# Side-chain swaps in a nanobody directed at a bacterial DUF4180 protein

The nanobody covered a mostly helical surface of its target, a bacterial DUF4180 domain-containing protein, where nonpolar side chains lay among serines and acidic residues.

Target sequence: MKIKVVKRNNIDVAVVSSDKVLIRDTQSALDFITTVQYETGCNNIALNKEAISDDFFILSSCIAGEILQKFINYRVRFAIYGDFSKYTSNSLKAFMHESNKGNNVYFQSTVSLAINKLSMYDC

Starting nanobody (VHH): QLQLVESGGGLVQAGGSLRLSCTASGSVFFMGWFRQGPGKEREFVASIDVGDGSTYYVDSVKGRFTISRDNAKNTLYLQMNSLKSEDTAVYYCAATASIRGLRFGHWGKGTRVTVSS

Numbering is sequential along each chain and follows no antibody scheme. The site drew on two stretches of the target, L59 to Q69 and S89 to E98. All structures and binding effects were computed rather than measured.

(1) The first swap, L102F, altered a leucine in the binder's CDR3 loop that rested against target L59 and F95. Per the model, it probably impaired recognition of the target. The variant had no reliable placement, so its contacts were unknown; a rigid ring may have fitted less well than leucine.

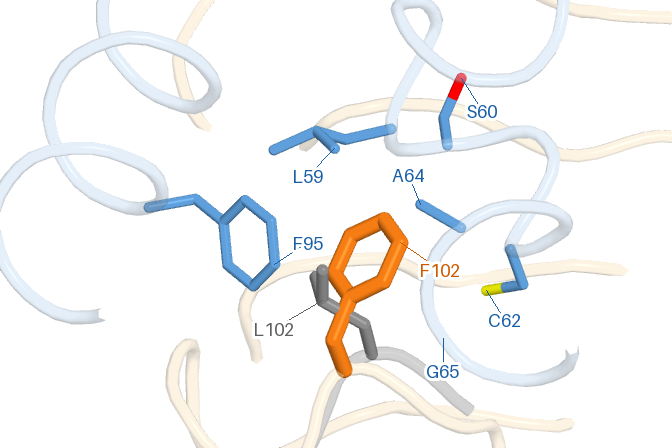
L102F near target L59 and F95, with the old side chain gray, the new one orange and target residues blue. In every panel, a dashed line is a polar contact in that particular model; the discussion ignores those that don't recur across predictions.

(2) L102W put a still larger ring in place of the same leucine beside target L59 and F95. Binding was expected to be weaker than the starting design's. Again no dependable complex emerged, and the two trials together suggested limited room for aromatic side chains.

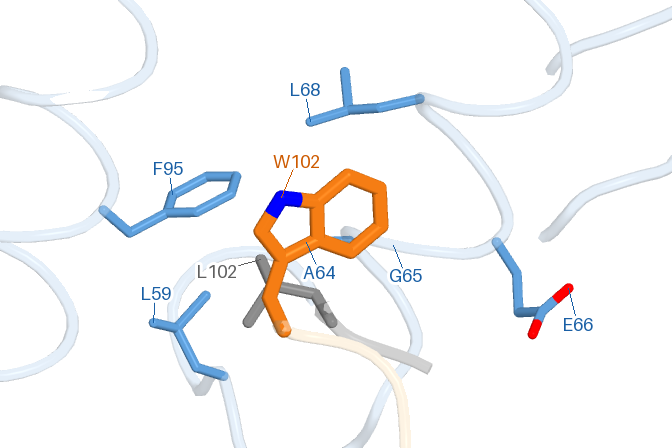
L102W near target L59, L68 and F95.

(3) The binder was changed by F30I/Y56F/R103L. In CDR1, F30 had touched target L59, S60 and S91; Y56, flanking CDR2, had hydrogen-bonded to target D55 and lain against I58, S61 and I63; in CDR3, R103 had grazed target G65, E66 and Q69. Predicted binding improved, and this became the best design so far. I30 retained only target L59, F56 met target D55, S60 and S61, and L103 settled onto the residues arginine had grazed. Elsewhere, binder F29 gained contact with target L59 and S91, and binder D52 hydrogen-bonded to target S89. Binder F44 left target S61, and binder S47 kept only its bond to the backbone of target S60. Leucine may have suited the helix face better than charged arginine, but no swap could be credited individually.

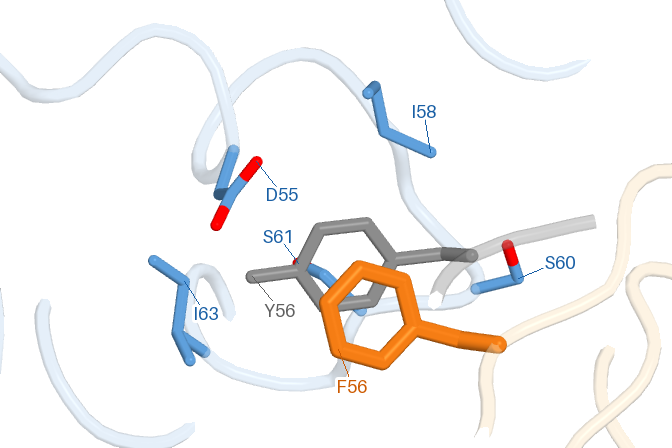
Y56F near target D55, S60 and S61.

(4) G51D added a carboxylate in CDR2, where glycine had only brushed target S91. The modelled grip was looser than before. No trustworthy arrangement was found; aspartate may have crowded the interface or restricted a loop that needed glycine's flexibility.

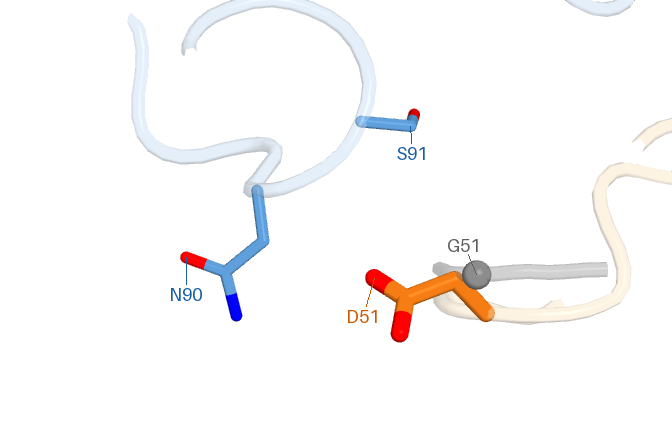
G51D near target N90 and S91.

(5) I99F enlarged a CDR3 residue seated on target A94, F95 and E98. Per the model, it probably impaired recognition severely. The new contacts could not be assigned, but compact isoleucine plausibly matched this helical surface better than a broad ring.

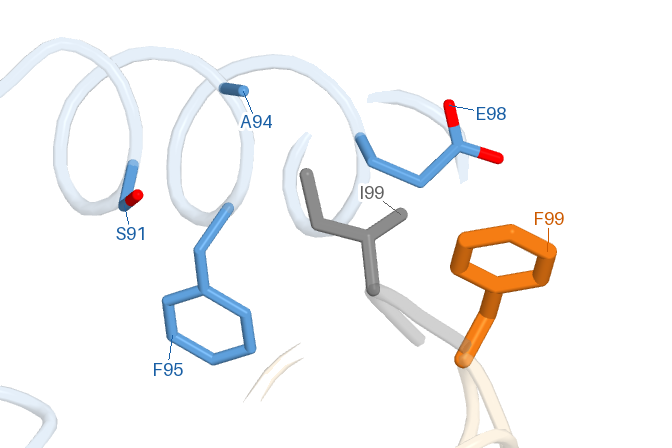
I99F, laid onto the earlier design's pose, near target A94, F95 and E98.

(6) G51D/F56Y/I99F altered the glycine near target S91, the ring against target D55, S60 and S61, and the isoleucine on target A94, F95 and E98. Expected binding was weaker than that of the best design so far. Without a reliable complex, nothing explained why the loss was smaller than with I99F alone.

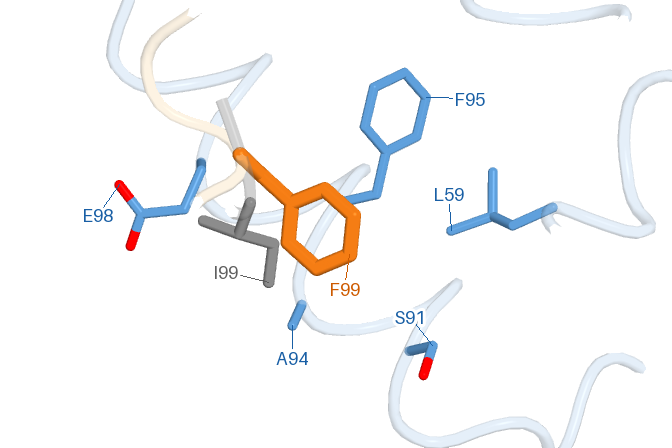
I99F near target L59, S91 and F95.

(7) F56Y/I99F/L102F combined the same swaps at 56 and 99 with replacement of L102, which now touched target A64, G65 and F95. The predicted consequence was impaired binding. The binder's placement was uncertain. Two added rings near target F95 may have caused crowding, although their effects were not separable.

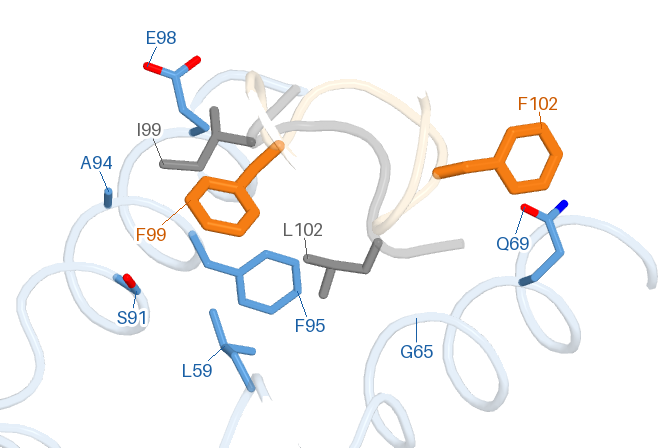
I99F and L102F near target G65, F95 and E98.

(8) S54D replaced a CDR2 serine that hydrogen-bonded to target S60. The variant's computed hold was looser than before. Its contacts remained unresolved, but aspartate adds charge and cannot normally donate a side-chain hydrogen bond, either of which could have disturbed the pairing.

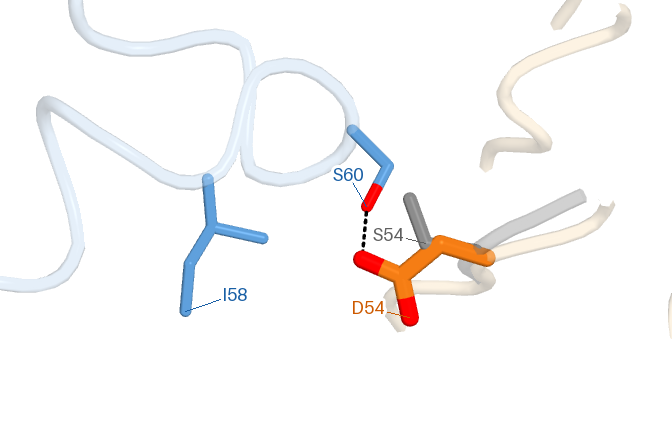
S54D near target I58 and S60.

(9) F29Q exchanged a CDR1 ring lying on target L59 and S91 for a polar amide. The model indicated that recognition was probably much impaired. It gave no convincing binding geometry; the loss of nonpolar cover over target L59 was a likely cause.

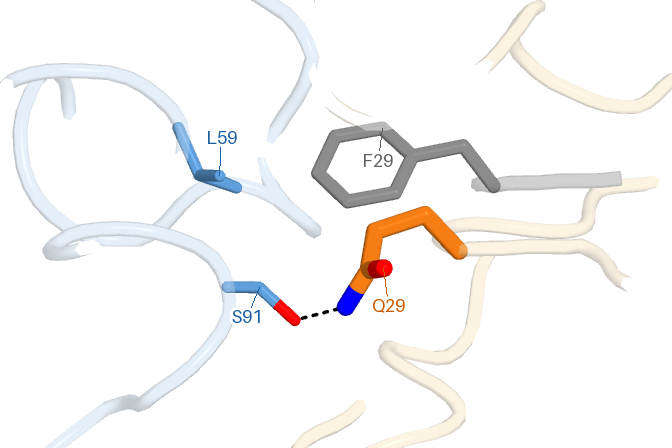
F29Q near target L59 and S91.

(10) S47T/F56V/I99L changed the serine bonded to the backbone of target S60, the ring on target D55, S60 and S61, and the isoleucine on target A94, F95 and E98. Binding was expected to be far weaker than that of the best design so far. No dependable structure showed which swap mattered, though even conservative changes in branching can spoil a close fit.

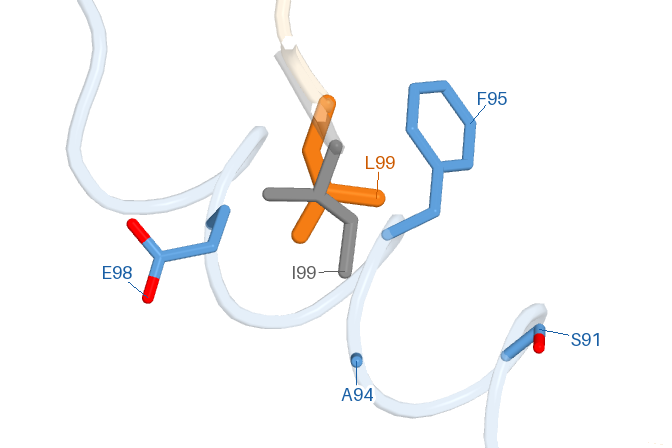
I99L near target A94, F95 and E98.

(11) The binder was changed by S54D/F56Y/I99F, affecting two residues touching target S60 and one touching target F95. What followed was a predicted impairment. Contacts could not be established, but the direction agreed with the separate trials of S54D and I99F.

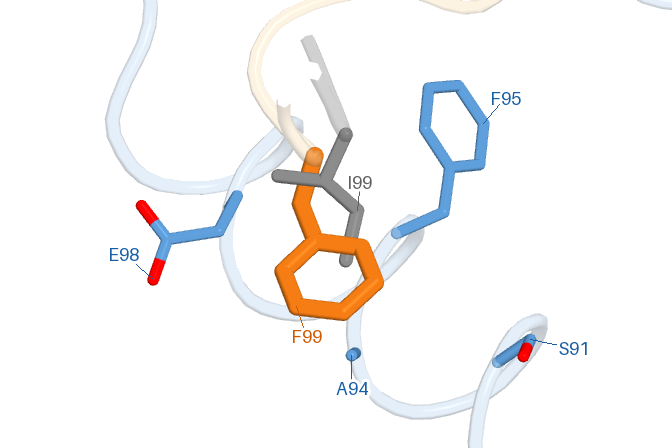
I99F near target S91, A94 and F95.

(12) L102F was tried alone on the F30I/Y56F/R103L background, where leucine met target A64, G65 and F95. The modelled grip was far looser than before. No credible complex resulted, and losses on both backgrounds supported the inference that a ring fitted poorly here.

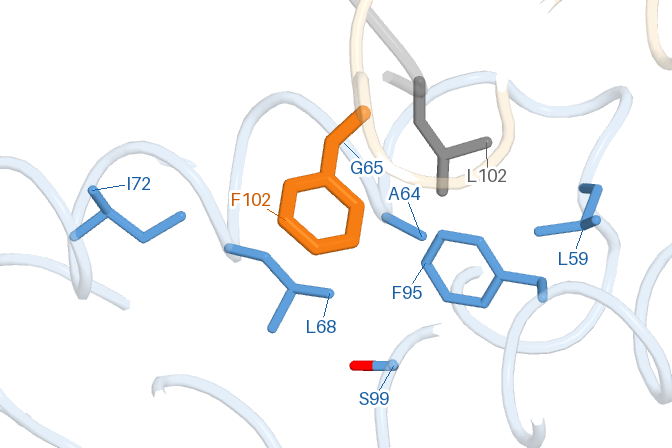
L102F near target A64, G65 and F95.

(13) F56T put a small hydroxyl-bearing residue in place of the ring against target D55, S60 and S61. Per the model, it probably enhanced recognition, and it was carried forward. T56 gave up target D55 but stayed against S60 and S61, adding hydrogen bonds to the backbone and side chain of S60. Threonine's short reach apparently placed its hydroxyl well for this polar patch, offering bonds that phenylalanine could not.

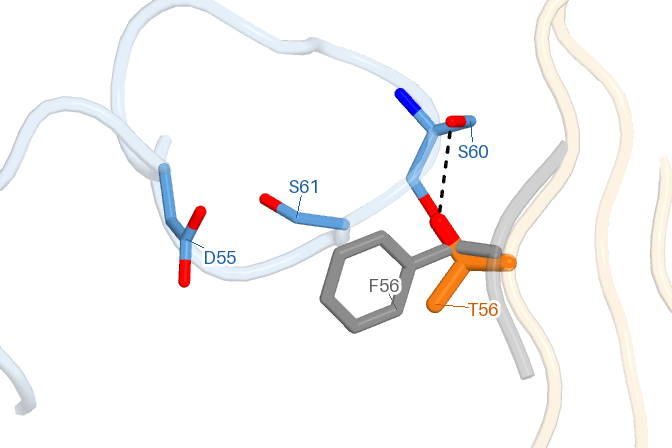
F56T near target D55, S60 and S61.

(14) With T56 in place, I99F again replaced the isoleucine on target A94, F95 and E98. Expected binding was far weaker than that of the best design so far. The variant could not be placed with confidence, suggesting that T56 did not offset the ring's poor fit.

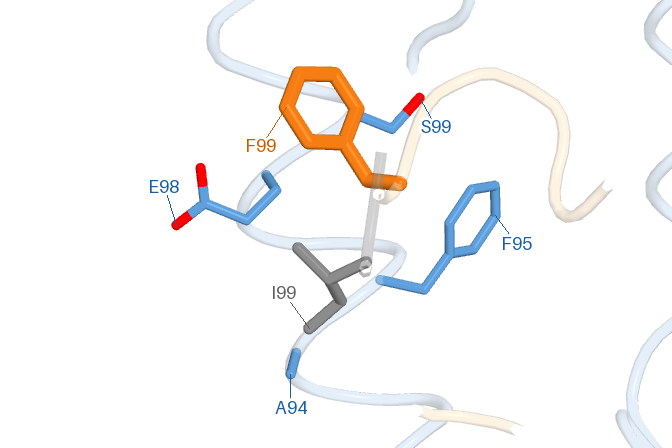
I99F near target F95, E98 and S99.

(15) T96I changed a residue at the base of CDR3 that had no persistent contact with the target. A large enhancement of binding was predicted, and the variant became the best design so far. I96 made no persistent contact either, so the contacts did not explain the gain. One possibility was that a more hydrophobic side chain steadied the loop from within.

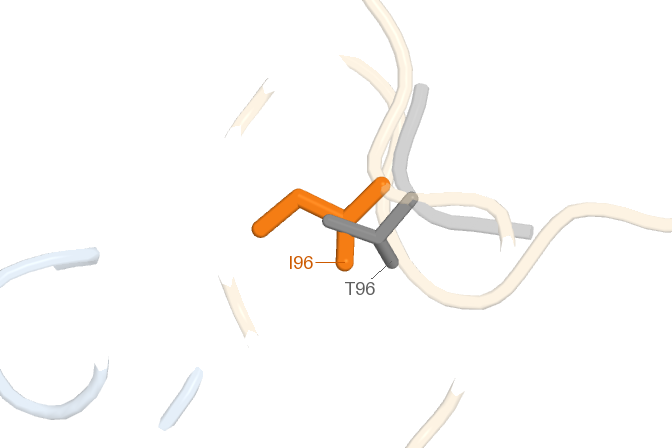
T96I in the binder, with no target residue close enough to be drawn.

(16) I99F was applied to the design carrying I96, with I99 still against target A94, F95 and E98. The computed grip was looser than before. This time the complex was interpretable: F99 kept those partners and reached target S91, while binder F29 lost its contacts with target L59 and S91. The larger ring may therefore have displaced F29, a possible explanation for the earlier I99F results too.

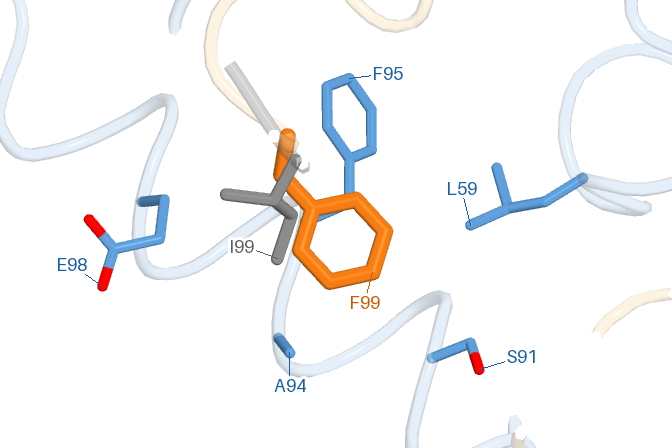
I99F near target L59, S91 and F95.

(17) S47A removed the hydroxyl from the binder serine, just before CDR2, that bonded to the backbone of target S60. Per the model, it probably left recognition intact, and the swap was not retained. A47 only skimmed target S60 and C62, while binder F44 gained contact with C62. The hydrogen bond was apparently dispensable, or the new packing compensated for it.

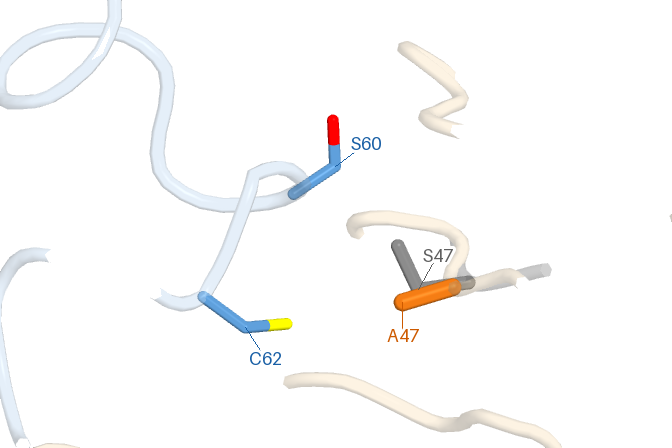
S47A near target S60 and C62.

The best design overall came from trial 15 and differed from the start by F30I/Y56T/T96I/R103L. It was predicted to bind far better than the starting nanobody, and its interface was modelled with confidence.

Final sequence: QLQLVESGGGLVQAGGSLRLSCTASGSVFIMGWFRQGPGKEREFVASIDVGDGSTTYVDSVKGRFTISRDNAKNTLYLQMNSLKSEDTAVYYCAAIASIRGLLFGHWGKGTRVTVSS

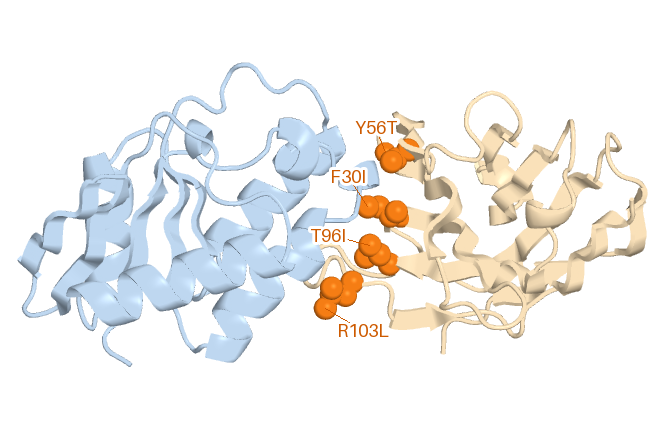
The final complex, with the target pale blue, the binder pale orange and side chains that differ from the start as orange spheres.

The predictions favored nonpolar cover over target L59 and F95, supplied by an aromatic ring at binder position 29 and by aliphatic I99 and L102. Binder I30 on target L59 and binder L103 on target G65, E66 and Q69 extended this surface, though they were tested only as part of a combination, and binder F104 covered target C62. Away from direct contact, isoleucine was strongly preferred to threonine at binder position 96.

Around target S60, the predictions favored small hydroxyl-bearing side chains at binder positions 54 and 56, whereas position 47 tolerated alanine. Binder D49 and D52 hydrogen-bonded to target S91 and S89, respectively, but were never varied. The swaps to avoid, according to the model, were those placing an aromatic ring at binder position 99 or 102, aspartate at 51 or 54, or glutamine at 29.